The target was a PqqD family protein of the HPr-rel-A system from Pseudoduganella, possibly a single domain of it. Its binding site spanned a group of helices and the adjoining β-strands, and the binder was a 94-residue miniprotein.

Target sequence: MWQLMPGQSLRYHTWDNEVYVLYNDMSGDTHMLDAAAIEVLTALASGPRDATQLAQSLQLDAGLDSARQLAELLSELLRLALIHTTAC

Starting binder: SLQELLANRLLMGIRLRKKGGKIFMVLISVNGIPYRFEFEIKGDTIKVRDLDTGEAESKTKDEIVKVIRKRIPNVSERLLEKALDYIKEVYKAQ

Here is the predicted structure of the unmutated complex.
Amino acid sequence: MWQLMPGQSLRYHTWDNEVYVLYNDMSGDTHMLDAAAIEVLTALASGPRDATQLAQSLQLDAGLDSARQLAELLSELLRLALIHTTAC
Amino acid sequence: SLQELLANRLLMGIRLRKKGGKIFMVLISVNGIPYRFEFEIKGDTIKVRDLDTGEAESKTKDEIVKVIRKRIPNVSERLLEKALDYIKEVYKAQ
């Protein structure tokens, strides 16, 4: 299950709808991300989801390329400390 | 659609942390590989220090993109330019 890091706010801003600025009020960090990252983070704001639930809620095709791309994005968000996984 | 967004991803993210005064810690992640920099704003130039190699250069804002591209050949120039613009706005607002 993937979920947002505790205390992570989804307050973001964009000038061009391609590059987004996301503020973390608890850490003071600013994150600059693309629209795909923002859509995944927004879906996780409503609660924990695994990759299959994310794909379904975001209406991704059932293709292997989409699943791989989503998994890679999730790994990147984990590396940026924006999301984490729970054992459950 | 997220399908199109995934196909056209920037494949990078940037994390900015203001350290105080005119110093920013900048993490650039490209294809899962982290690159760590310290930016220090010095008037019309920015000192960019690569925290992984220890190398540093002081360049104008317009030239900083080229400095970072030499370290990260596949970095998105567009995202990097937006980050530099944002840093200037934050600094100017001080």
């Amino acid at each position: 299950m993937w979920q947002l890091m505790p205390g992570q706010s989804l307050r973001y801003h964009t000038w061009d709808n391609e590059v987004y600025v996301l503020y973390n009020d608890m850490s003071g960090d600013t994150h600059m991300l693309d629209a795909a990252a923002i859509e995944v983070l927004t879906a996780l704001a409503s609660g924990p989801r695994d990759a299959t639930q994310l794909a379904q809620s975001l209406q991704l095709d059932a293709g292997l390329d989409s699943a791989r791309q989503l998994a890679e994005l999730l790994s990147e968000l984990l590396r940026l400390a924006l999301i984490h996984t729970t054992a459950c | 659609s997220l399908q199109e967004l995934l196909a056209n991803r920037l494949l990078m993210g940037i994390r900015l942390r203001k350290k105080g005064g005119k110093i920013f810690m900048v993490l650039i992640s490209v294809n899962g590989i982290p690159y760590r920099f310290e930016f220090e704003i010095k008037g019309d130039t920015i000192k960019v220090r690569d925290l992984d190699t220890g190398e540093a250069e002081s360049k104008t804002k317009d030239e900083i993109v080229k400095v970072i591209r030499k370290r990260i050949p596949n970095v998105s120039e567009r995202l990097l330019e937006k980050a530099l613009d944002y840093i200037k706005e934050v600094y100017k607002a001080q």

All structures and binding effects here came from computation, not measurement. At the start, the binder's first helix lay against the target's helices, its first strand paired with the target's T30 and M32, and its third helix covered the target's W15, V19 and V21. Each round was compared with the parent sequence, the best design up to that point.

Round 1 set L5M+R15E against the parent sequence, and the advantage in predicted binding went to the parent. Binder L5 had touched target A35, A36 and E39, while R15 lay against target D29 and H31. The variant could not be placed reliably. A glutamate beside D29 may have been repelled, though L5M could also have contributed.

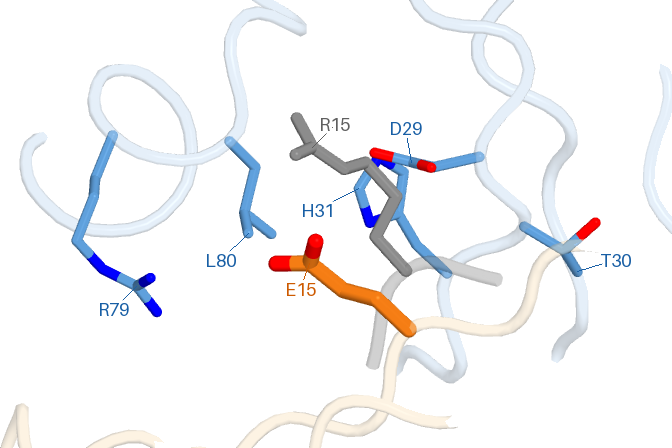
R15E near target D29 and H31, with the old side chain in gray, the new one in orange and target residues in blue. Dashes in these pictures mark polar contacts in a single prediction; the text follows the consensus of the predictions, so the two can differ.

In round 2, the modelled grip of the L2T+S29T variant tightened. Binder L2 had rested on target A36, L58 and L60. Threonine kept both leucine contacts, and its hydroxyl added a hydrogen bond to target E39, a plausible source of the gain. Binder S29 had only grazed target E76 and R79, and T29 made no lasting contact. Both mutations were carried forward.

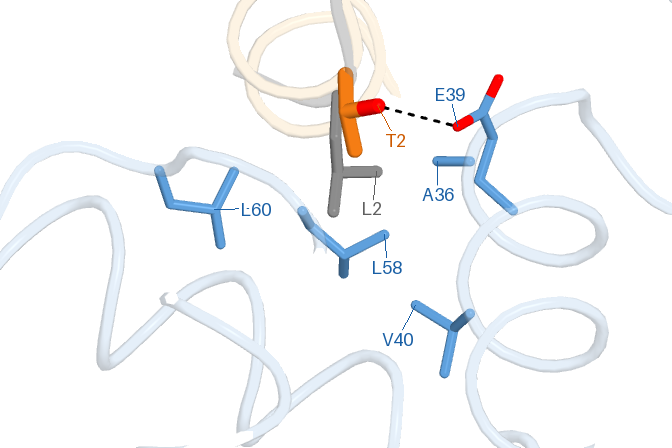
L2T among target A36, E39, L58 and L60.

When round 3 put L6E+R9I into the binder, predicted affinity fell steeply, and no dependable pose remained. Binder L6 had nestled among target L60, Q69, L70 and L73, a largely hydrophobic setting unsuited to a charge. Isoleucine also could not replace R9's salt bridges to target D34 and E76. Either change might have been responsible.

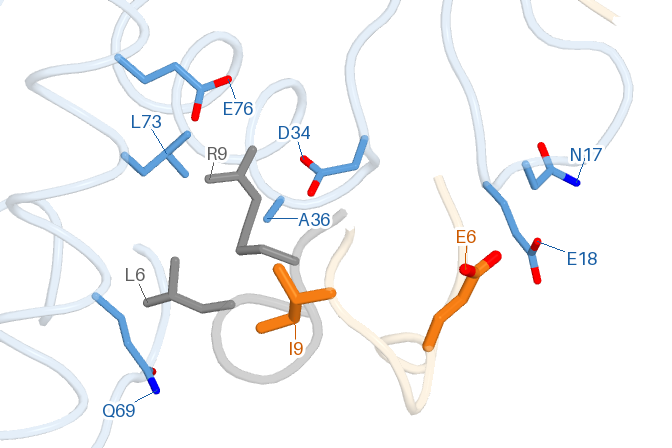
L6E+R9I overlaid on the parent's pose, near target D34, Q69, L73 and E76.

Computed binding after L6R+R17P, in round 4, was much weaker, and the binder's position became uncertain. The opposite charge now replaced binder L6. Proline removed R17's salt bridge to target D29 and, lacking an amide hydrogen, may also have disturbed the binder's strand.

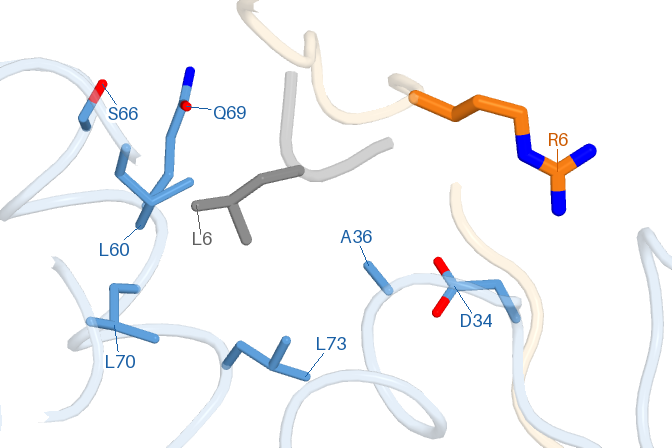
L6R overlaid on the parent's pose, among target L60, Q69, L70 and L73.

In round 5's L11T+R78Y variant, predicted recognition of the target was better. Binder R78 had formed salt bridges with target D16 and E18. Tyrosine instead hydrogen-bonded to D16 and leaned on target V19, apparently suiting a spot where polar and hydrophobic surfaces met, although binder K82 lost its own D16 salt bridge. Neither leucine nor threonine at binder position 11 touched the target consistently. The pair joined the parent sequence.

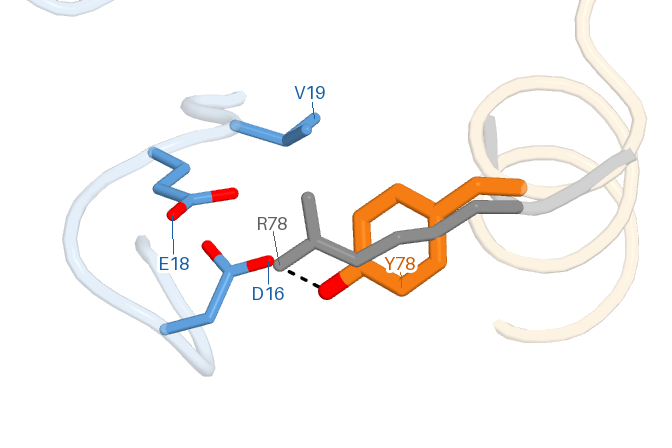
R78Y beside target D16, E18 and V19.

Where round 6 made L16H+K82Q, expected affinity dropped sharply. Binder L16's backbone hydrogen bond to target T30 gave way to a bond from H16 to target D29, and binder position 82 traded target W15 for V19. The strand pairing slid, with binder M12 replacing I14 opposite target M32. Which change mattered most was unclear.

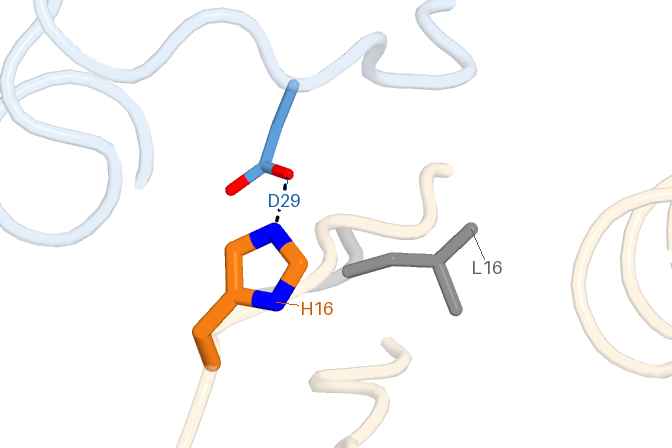
L16H near target D29, with the old binder overlaid on the new pose.

Round 7 compared L5F+R15F with the parent sequence, and the parent held a large predicted advantage. The variant found no convincing pose. Phenylalanine could not reproduce binder R15's salt bridge to target D29, and a ring at position 5 may have crowded target A35 and A36. As in round 1, the two positions could not be judged separately.

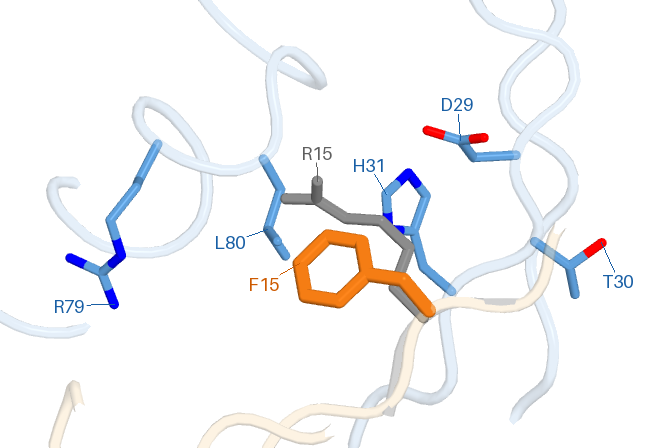
R15F beside target D29 and H31.

In round 8, the computed grip of L5E+Y78W neither tightened nor loosened appreciably. Binder E5 kept leucine's contacts with target A35 and A36, despite the like charge of target E39 nearby. W78 stayed on target V19 without the D16 hydrogen bond. Binder K82 regained its D16 salt bridge, perhaps offsetting that loss and the hydrogen bonds lost by binder T2 and Y86. The parent sequence was retained.

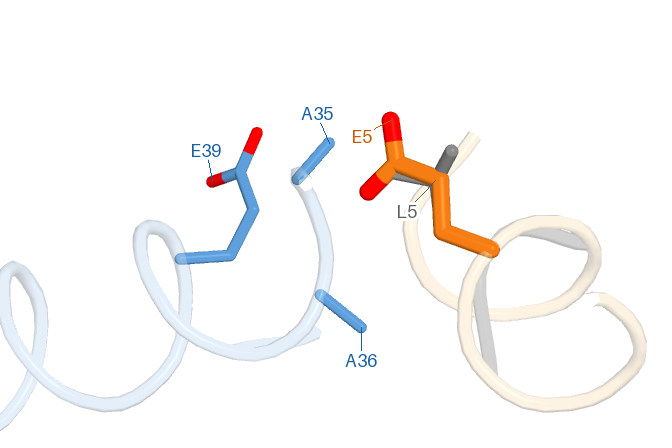
L5E next to target A35, A36 and E39.

With G13K+L16Y put into the binder in round 9, predicted affinity rose. Binder G13 had made no stable contact, whereas lysine's long side chain lay along target D29, H31 and L80. Y16 gave up leucine's hold on target T30, and the pose shifted: binder M12 took over the backbone pairing with target M32, while T11 reached target L33 and hydrogen-bonded to E76. A similar slide had accompanied the loss in round 6, so the lysine's added packing may have made the difference. Both mutations were kept.

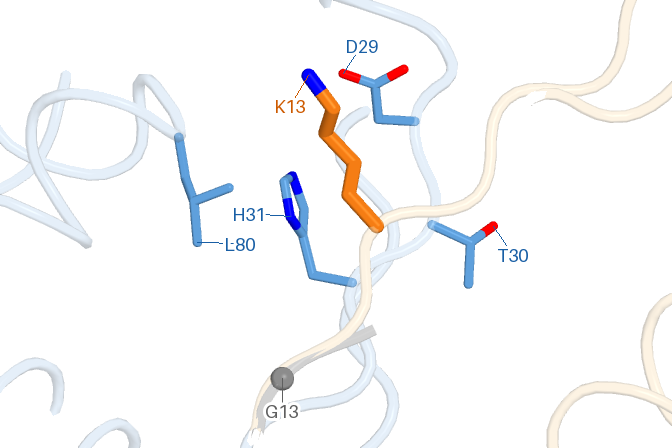
G13K near target D29, H31 and L80, with the old binder overlaid on the new pose.

Modelled binding after M25K+L79F, in round 10, was stronger. Binder L79 had touched target V19 and M32, and the larger phenylalanine extended that contact to L33 and D34. Fuller coverage of this mostly hydrophobic patch was the likelier explanation, since binder position 25 had no persistent target contact before or after. This variant became the parent sequence.

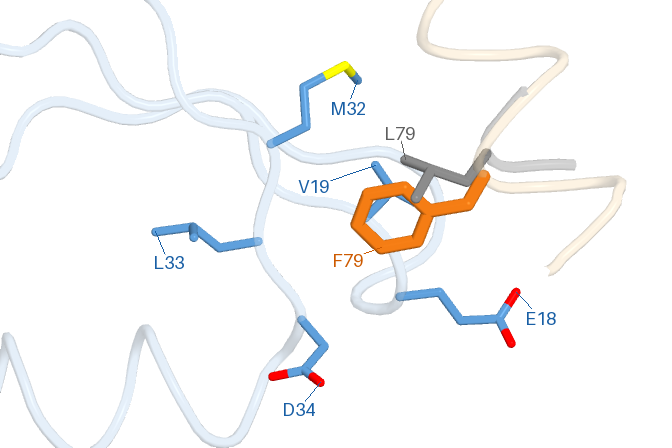
L79F against target V19, M32, L33 and D34.

In round 11's L6M+K19E variant, predicted recognition was essentially intact. Methionine preserved binder L6's contacts with target L60, Q69 and L73 and also reached L70. The charge reversal at binder position 19 lay outside the interface. Neither mutation was adopted.

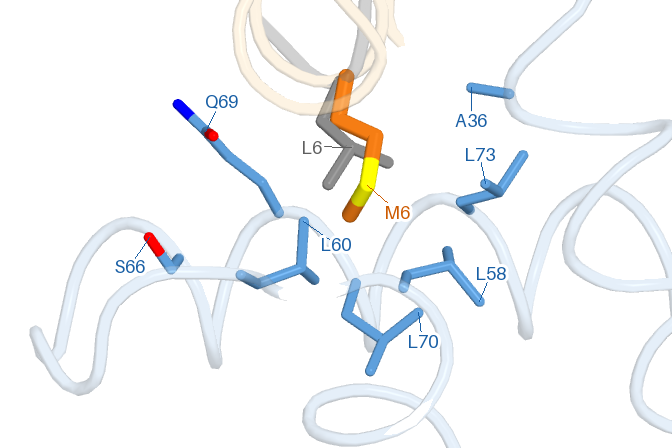
L6M among target L60, Q69, L70 and L73.

Where round 12 made L6M+R17Q, computed affinity was roughly preserved, and the parent sequence stayed. Binder M6 made the same contacts as in round 11, again suggesting that another hydrophobic side chain could serve there. Binder R17 no longer engaged the target, so glutamine had no salt bridge to disrupt.

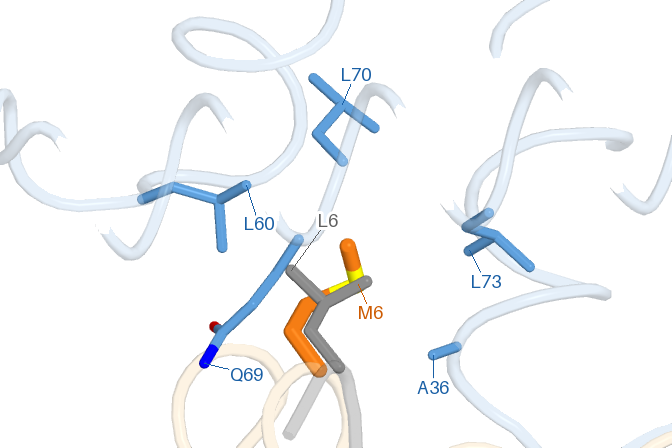
L6M with target A36, L60, Q69, L70 and L73.

Round 13 pitted Y78E+F79Y against the parent sequence, and the predictions favored the parent by a wide margin. Binder E78 replaced a hydrogen bond to target D16 with a like charge close to it. Y79 kept target V19 but lost M32, L33 and D34, perhaps because its hydroxyl fitted poorly. Binder K82 left target W15 for a D16 salt bridge, which evidently did not compensate.

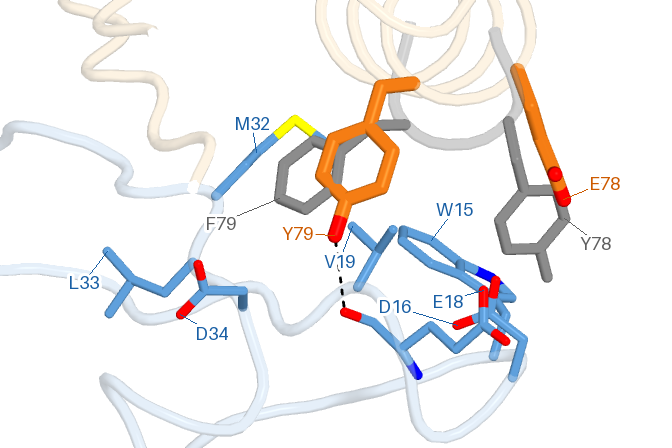
Y78E+F79Y near target D16, V19, M32, L33 and D34.

In round 14, the modelled grip of K13G+F79L loosened greatly, leaving no trustworthy pose. These reversions removed the side chain lying along target D29, H31 and L80 and the ring covering target V19, M32, L33 and D34. Binder Y16 and K25 remained, which suggested that the gains of rounds 9 and 10 depended on K13, F79 or both.

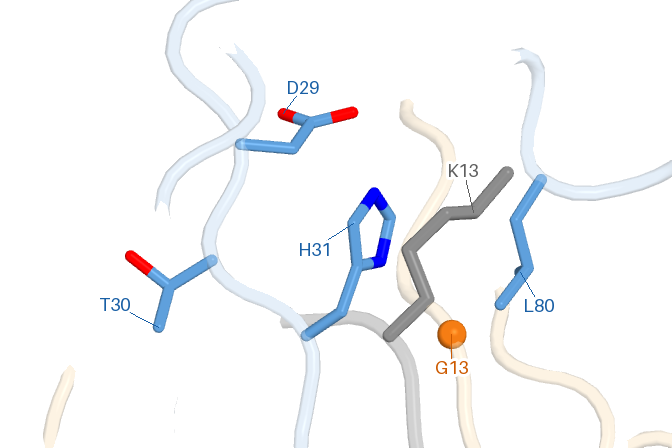
K13G beside target D29, H31 and L80.

When round 15 put Q3H+Y86L into the binder, expected affinity fell. Binder Q3 had touched target L60 and hydrogen-bonded to S66 and the D61 backbone, but histidine only brushed D61. Binder Y86 had covered target V21 and T30, hydrogen-bonding to the latter, while leucine touched M32 instead. Lost polar anchoring at either position could have explained the decline.

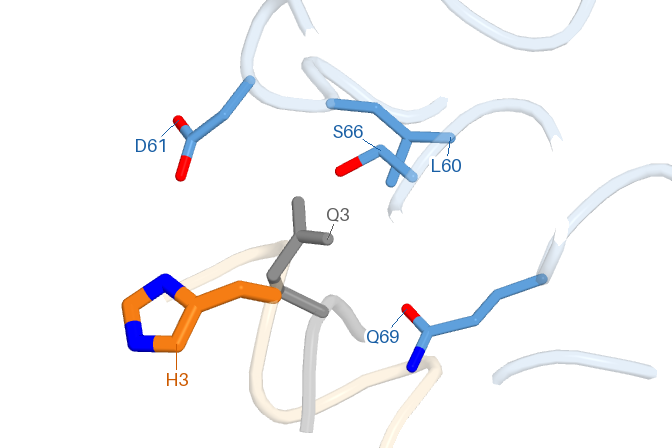
Q3H near target L60, D61 and S66.

Predicted binding after R9H+Y78R, in round 16, was weaker. Binder R9 had by now formed a salt bridge with target E72, and the shorter, mostly neutral histidine merely rested on target L73 and E76. R78 recovered a salt bridge to target E18 but gave up tyrosine's V19 contact and D16 hydrogen bond, consistent with round 5.

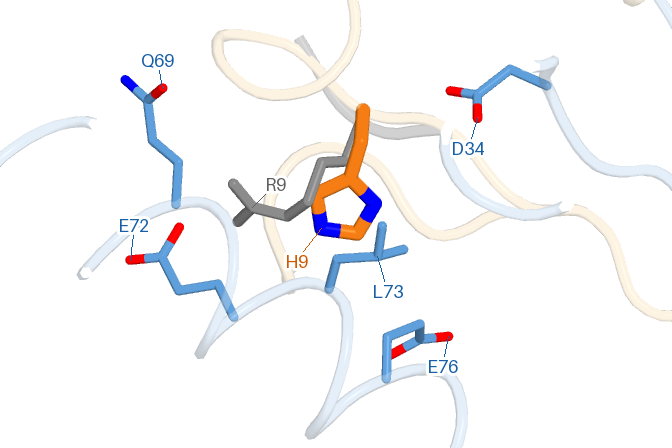
R9H near target E72, L73 and E76.

In round 17's R9E+Y86M variant, computed recognition was far poorer, with no reliable placement on the target. Glutamate at binder position 9 would have faced the like charge of target E72, and methionine lacked Y86's ring and its hydroxyl for target T30. Both probably hurt, though neither was tested alone.

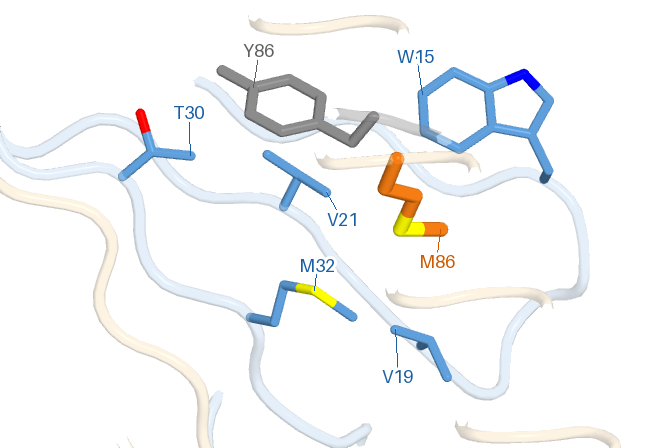
Y86M near target V21, T30 and M32.

The best design overall came from round 10 and carried L2T+L11T+G13K+L16Y+M25K+S29T+R78Y+L79F. It was predicted to bind far better than the start, with a confidently modelled interface.

Final binder: STQELLANRLTMKIRYRKKGGKIFKVLITVNGIPYRFEFEIKGDTIKVRDLDTGEAESKTKDEIVKVIRKRIPNVSEYFLEKALDYIKEVYKAQ

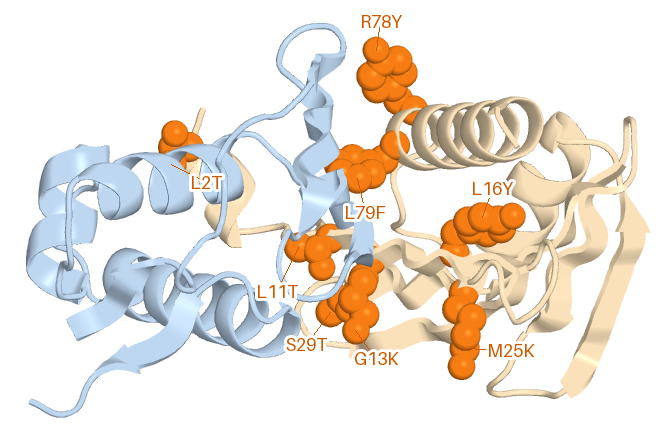
The whole final complex, with the target in pale blue, the binder in pale orange and side chains that differ from the start as orange spheres.

Because mutations came in pairs, the preferences at single positions remained inferences. On the binder's first helix, the predictions favored T2 hydrogen-bonding to target E39, Q3 reaching target D61 and S66, and leucine or methionine at position 6 against target L60 and L73. The following loop did best with R9 beside target E72. Along the strand, they favored backbone pairing of binder M12 and I14 with target M32 and T30, supported by T11 at target E76, K13 along target H31 and L80, and R15 at target D29. On the third helix they favored aromatics: Y78 between target D16 and V19, F79 over target V19 and M32, and Y86 on target V21 and T30. They argued against a charge at binder position 6, acids at 9, 15 or 78 facing the target's own acids, and changes that shrank F79's footprint or removed Y86's hydrogen bond.